A binder at this site has to cover exposed hydrophobic side chains while also accommodating nearby carboxylates and the polar backbone of adjoining helices and loops. The target was the N-acetylglucosamine-specific IIB component of the PTS system from Arcanobacterium, and the binder was a nanobody. All structures and binding effects were predicted, so experiments might show something different.

Target sequence: MKLFADEVVLGLGGRDNVLEVTPAYTRIRVEVASLALVNEDLLRAAGAIGIVRQKGHVHLIIGSQANELAEQLSASCVSLRTDSRSLR

Starting nanobody: QVQLQESGGGLVQPGGSLRLSCAASGFTFSDRFMYWVRQAPEKGLEWVSTILPSGDETYYKDSVKGRFTVSRDNAKNTLYLQMNSLKPEDAAQYYCATRDYEYVNGELYRGQGTQVTVSS

In silico complex, binder last:
């Protein structure tokens, strides 16, 4: 296993900073409340191959684990909030 | 070749403490992020802690924050985990680990581990 969802969440600024997670092949798109809380050094340490910041979201290049990681992040950050949906 | 050797595990009661050590060789220890990960029976590998190469920043899984302290001694090529206020859910095989981003996909390398058992 290359990446741990708990470490990735910390690198994304914590559960409350993660609003939505969408996998796409080898990447995940993460909508965040604040880009300022995103810790790129920790995300790289957690195993992200690449990190791209854009308006209101960050793209992480993950590789083959992208779908599994997105499910784990959605379960811990999005699905646990009473007013959030993780389905697409 | 990366070599990691964990030690310091054992049997403790709930609320007890243990200090784990990890001797590292075969790579430039002071240049690497280092990790503690653990695995309980019937469970997958779980991230516990990360420490920067310098030792200046440390990160923890929420359930261990405030109870566990990771540290490193770069002169001795040694990683440590001080575990206080141990709970039954902390019982696991503990591994120190590192990644090699220059070689292959950031693959996680770990030692053989040391067993931590927590029982009343």

Residues are numbered sequentially along each chain, without an antibody numbering scheme. Each mutant was made from the baseline, the best design up to that point.

## Leu108Tyr

The binder's Leu108, in CDR3, rested against target Phe4. The Leu108Tyr mutant was predicted to bind about as well as the baseline, and leucine was kept. Tyrosine still touched Phe4 and also reached target Met1, but the extra contact apparently added little.

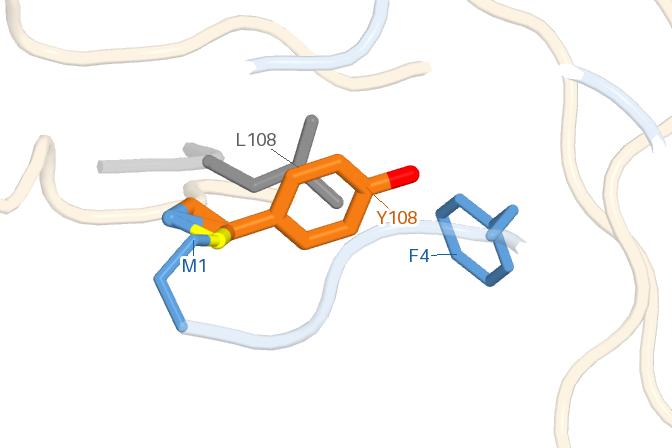
Leu108Tyr, with the old side chain in gray, the new one in orange, and target Met1 and Phe4 in blue. Here and below, any dashes link polar atoms that lie close in one sampled model; a bond that most other predictions lack is treated as absent in the text.

## Arg99Ile

Arg99 in CDR3 hydrogen-bonded to the backbone of target Lys2, Ala45 and Ala46. The Arg99Ile variant was a far weaker predicted binder than the baseline. It could not be placed reliably on the target, probably because an isoleucine side chain cannot form those bonds.

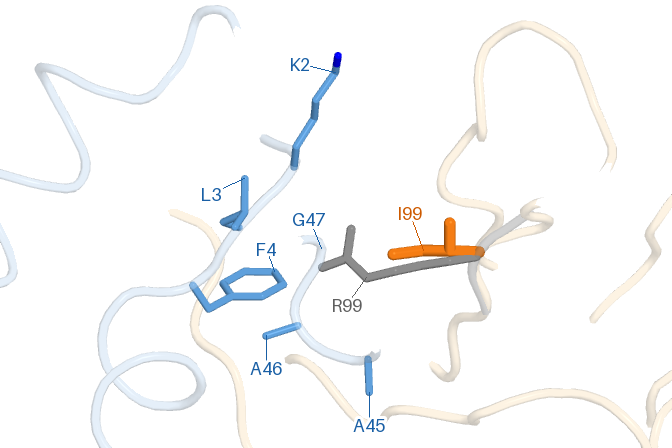
Arg99Ile overlaid on the baseline pose, near target Lys2, Ala45 and Ala46.

## Thr50His

Thr50 in CDR2 formed a hydrogen bond with target Glu7. For predicted binding, Thr50His was very harmful. No dependable binding geometry emerged, and the imidazole ring may have been too large for the space that threonine occupied.

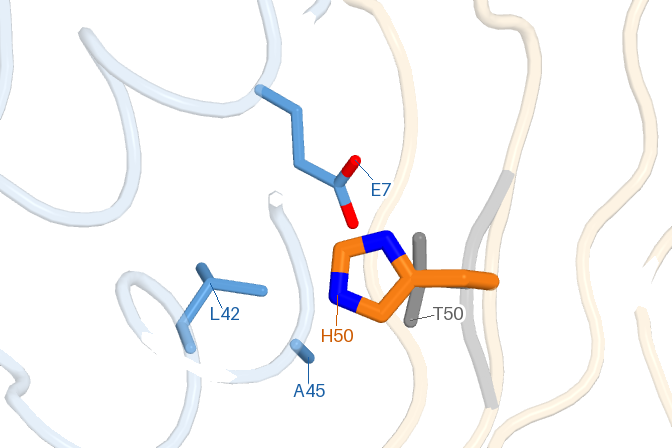
Thr50His overlaid on the baseline pose, with target Glu7, Leu42 and Ala45.

## Arg99Glu

This mutation reversed the charge of the binder arginine that bridged the backbone of target Lys2, Ala45 and Ala46. The mutant was expected to bind less avidly than the baseline. Its contacts were uncertain, but a carboxylate cannot donate hydrogen bonds to backbone carbonyls, which could explain the loss.

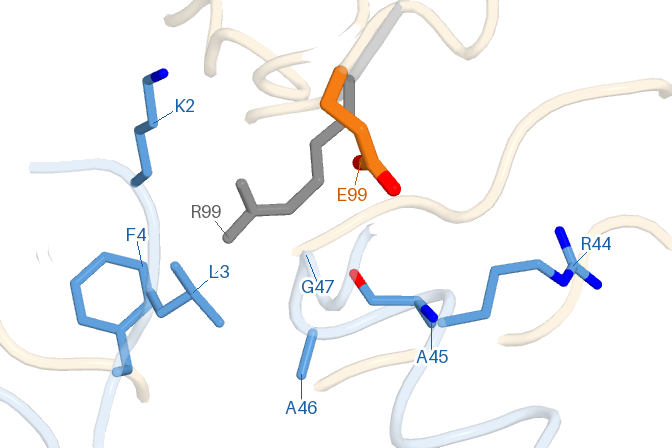
Arg99Glu in the baseline pose, beside target Lys2 and Arg44 through Gly47.

## Arg99Phe

Here an aromatic ring replaced the guanidinium group through which binder Arg99 held the target backbone. The Arg99Phe variant was modelled as a much weaker binder than the baseline. Its placement was unresolved. Although flat like guanidinium, a phenyl ring lacks the donors that this position seemed to need.

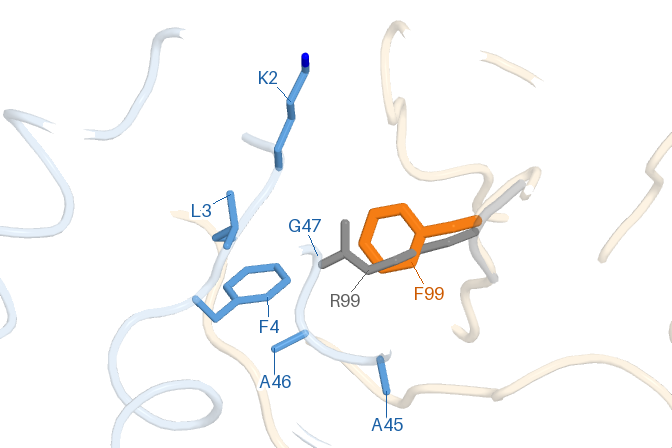
Arg99Phe superimposed on the baseline pose, with target Lys2, Phe4, Ala45 and Ala46.

## Arg99Trp

Tryptophan offered a single ring NH where binder Arg99 had bonded to target Lys2, Ala45 and Ala46. For computed binding, Arg99Trp was severely detrimental. No clear pose was found. One donor on a rigid ring presumably could not replace several on a flexible chain, and arginine stayed.

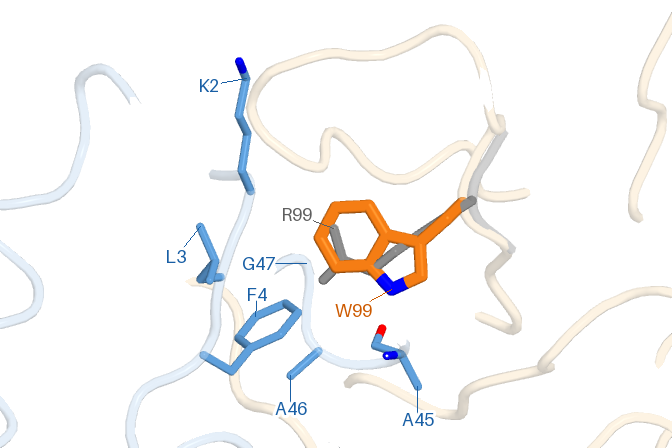
Arg99Trp in the baseline pose, near target Lys2 through Phe4 and Ala45 through Gly47.

## Tyr59Val

Tyr59 in CDR2 lay against target Leu10 and Leu42 and hydrogen-bonded to target Asn39. The Tyr59Val mutant was predicted to bind less tightly than the baseline. Its orientation was uncertain. Valine likely offered too little surface for the two leucines, and it had no hydroxyl for Asn39.

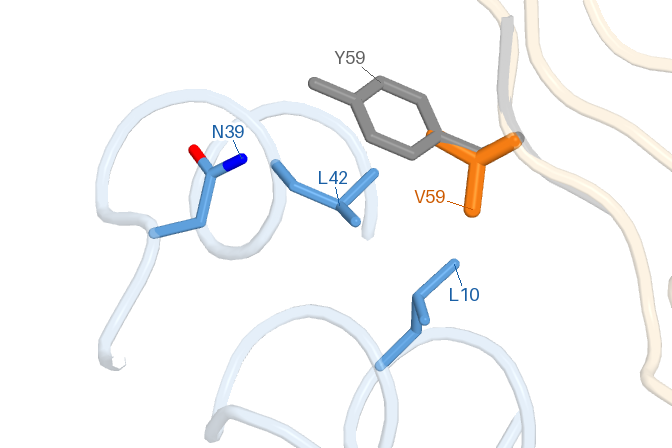
Tyr59Val overlaid on the baseline pose, with target Leu10, Asn39 and Leu42.

## Tyr59Leu

Leucine, longer than valine, next replaced the binder tyrosine that touched target Leu10, Asn39 and Leu42. The Tyr59Leu variant was a far weaker predicted binder than the baseline. It gave no trustworthy pose, suggesting that hydrophobicity alone could not substitute for the ring and hydroxyl. The contacts did not explain why it fared worse than valine.

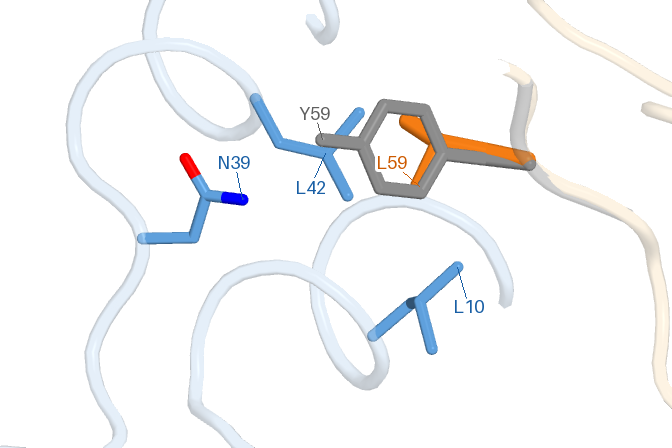
Tyr59Leu in the baseline pose, beside target Leu10, Asn39 and Leu42.

## Thr50Arg

This mutation put a positive charge at binder Thr50, the hydrogen-bond partner of target Glu7. For modelled binding, Thr50Arg was very damaging. No reliable complex formed, despite the possibility of a salt bridge. As with histidine, bulk was a plausible cause.

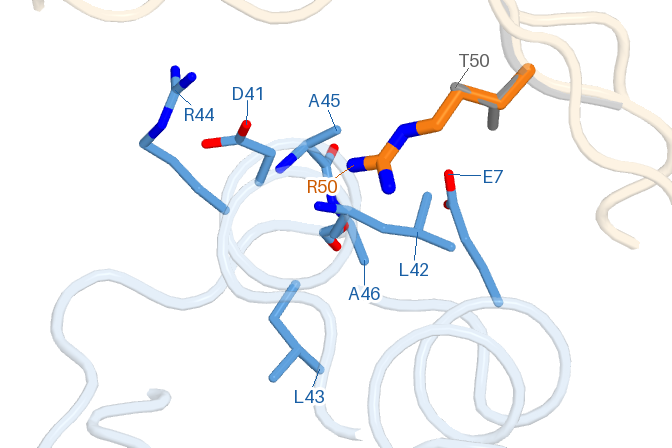
Thr50Arg superimposed on the baseline pose, with target Glu7 and Asp41 through Ala46.

## Glu107Pro

Glu107 in CDR3 only grazed target Lys2. The Glu107Pro mutant was expected to bind far less avidly than the baseline. Its position on the target was undetermined. Losing so slight a contact hardly explained this, but proline, with its restricted backbone and missing NH, may have distorted the loop.

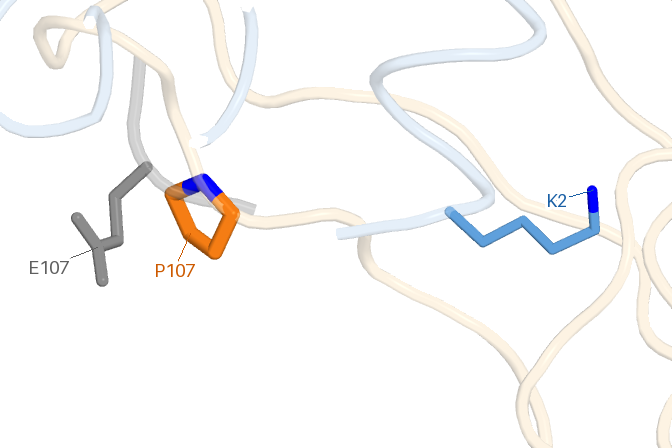
Glu107Pro, shown with target Lys2.

## Tyr35His

Tyr35 in CDR1 pressed against target Ala45 and hydrogen-bonded to its backbone. The Tyr35His variant was computed to be a much weaker binder than the baseline. Its contacts could not be assigned, though histidine was probably too short to reproduce the bond made by the tyrosine hydroxyl.

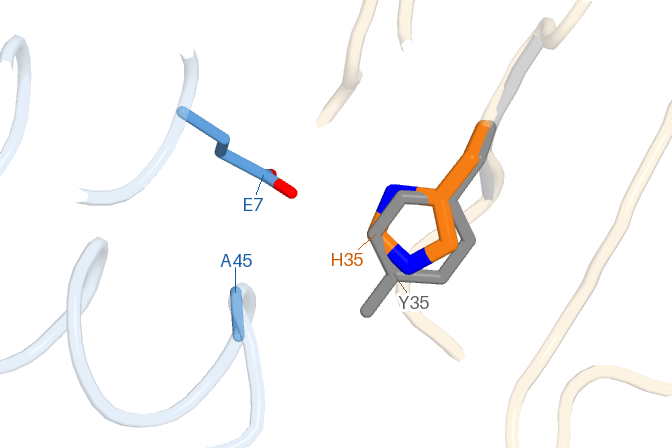
Tyr35His overlaid on the baseline pose, near target Glu7 and Ala45.

## Tyr101Phe

Tyr101 in CDR3 formed a hydrogen bond with the backbone of target Arg44. For predicted binding, Tyr101Phe was beneficial, and this mutant replaced the starting design as the baseline. Phenylalanine lost the bond and only brushed Arg44, so its contacts did not explain the gain. Possibly the hydroxyl had cost more to desolvate than its bond repaid.

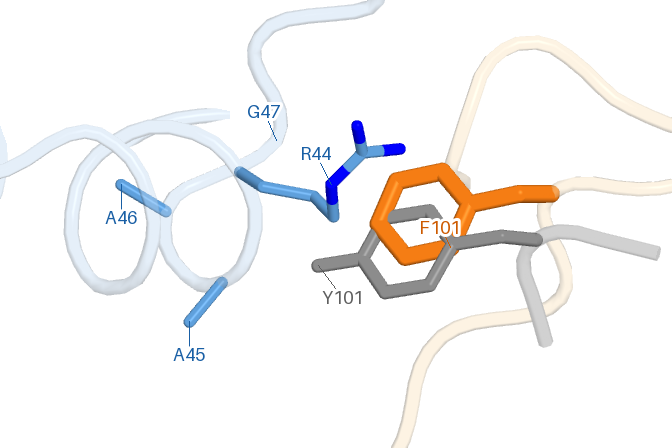
Tyr101Phe, shown with target Arg44 through Gly47.

## Arg99Gly

In the new baseline, binder Arg99 bonded to the backbone of target Lys2, Ala45 and Ala46 and also lay against target Gly47. The Arg99Gly mutant was predicted to bind far more weakly than this baseline. It had no well-defined pose. Since even glycine fared badly, lost hydrogen bonds explained the results at this position better than crowding did.

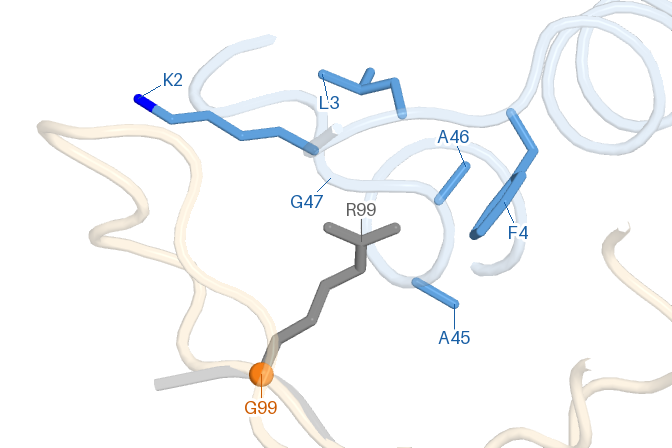
Arg99Gly in the baseline pose, with target Lys2 and Ala45 through Gly47.

## Phe33Leu

Phe33 in CDR1 sat against target Ala45. The Phe33Leu variant was modelled as a far poorer binder than the baseline. No convincing arrangement emerged, perhaps because branched leucine covered the small alanine less well than a flat ring did.

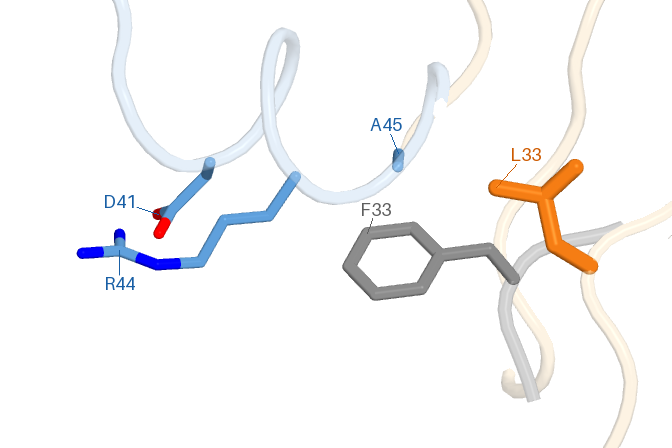
Phe33Leu, shown with target Asp41, Arg44 and Ala45.

## Val104Gly

Val104 in CDR3 had no persistent contact with the target. For computed binding, Val104Gly was highly beneficial, and it joined Tyr101Phe in the baseline. Glycine made no lasting contact either, but binder Thr50 now nestled against target Leu42. The effect was probably indirect, with glycine perhaps allowing a loop shape that seated the nanobody better.

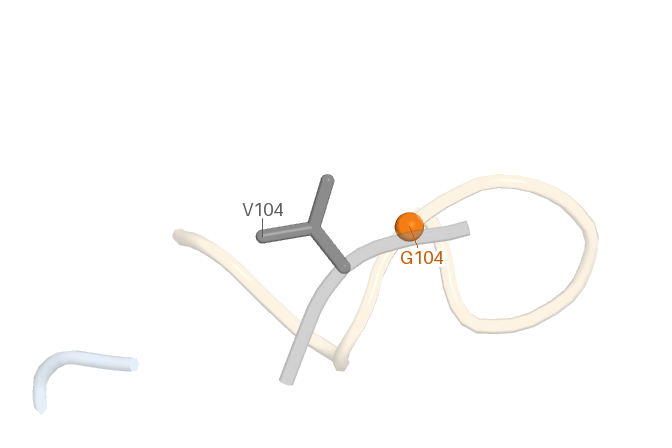
Val104Gly, with no target residue near enough to be drawn.

## Gly106Lys

Gly106 in CDR3 made only marginal contact with target Met1. The Gly106Lys mutant was expected to bind much less avidly than the baseline and was not kept. Lysine lay against target Met1 and Gly47, while binder Phe101 lost its packing with Gly47 and binder Glu107 lost its packing with Met1. The long side chain seemed to displace its neighbors.

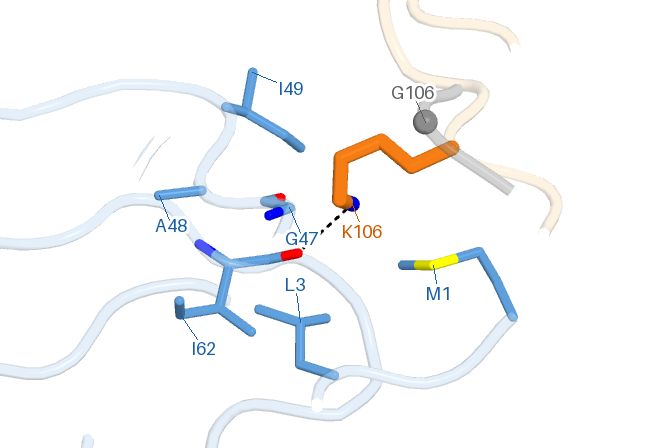
Gly106Lys, shown with target residues including Met1, Leu3 and Gly47.

## The best design and what the predictions favored

The best design was Tyr101Phe/Val104Gly, which had a confidently modelled interface and was predicted to bind far better than the starting nanobody.

Final sequence: QVQLQESGGGLVQPGGSLRLSCAASGFTFSDRFMYWVRQAPEKGLEWVSTILPSGDETYYKDSVKGRFTVSRDNAKNTLYLQMNSLKPEDAAQYYCATRDFEYGNGELYRGQGTQVTVSS

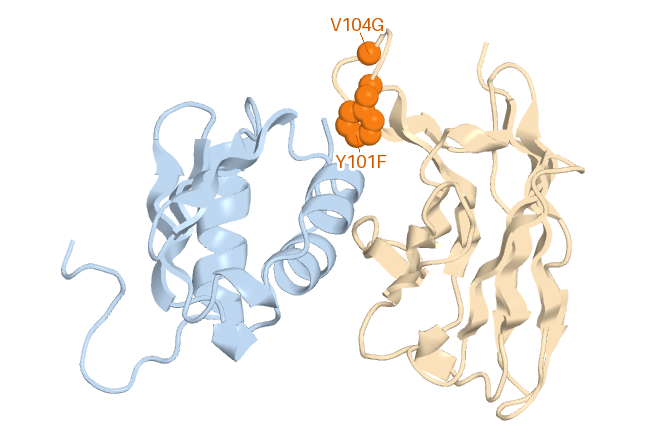
The final complex, with the target in pale blue, the binder in pale orange, and Tyr101Phe/Val104Gly as orange spheres.

The predictions favored a binder that engaged the target's backbone. Arginine at binder position 99 bridged target Lys2, Ala45 and Ala46, while aromatic Phe33 and Tyr35 of the binder covered Ala45. In CDR2, they favored a small hydroxyl residue at 50 for target Glu7, and tyrosine at 59 for target Leu10, Asn39 and Leu42.

Target Phe4 was surrounded by binder Val37, Leu45, Trp47 and Leu108, and target Asp6 formed a salt bridge with binder Lys61. Of these positions only 108 was varied, and it accepted tyrosine as well as leucine.

Both predicted gains came from trimming CDR3 side chains, to phenylalanine at 101 and glycine at 104. The predictions argued against replacing binder Arg99, adding bulk at 50, shrinking the aromatics at 33, 35 or 59, and placing lysine at 106 or proline at 107.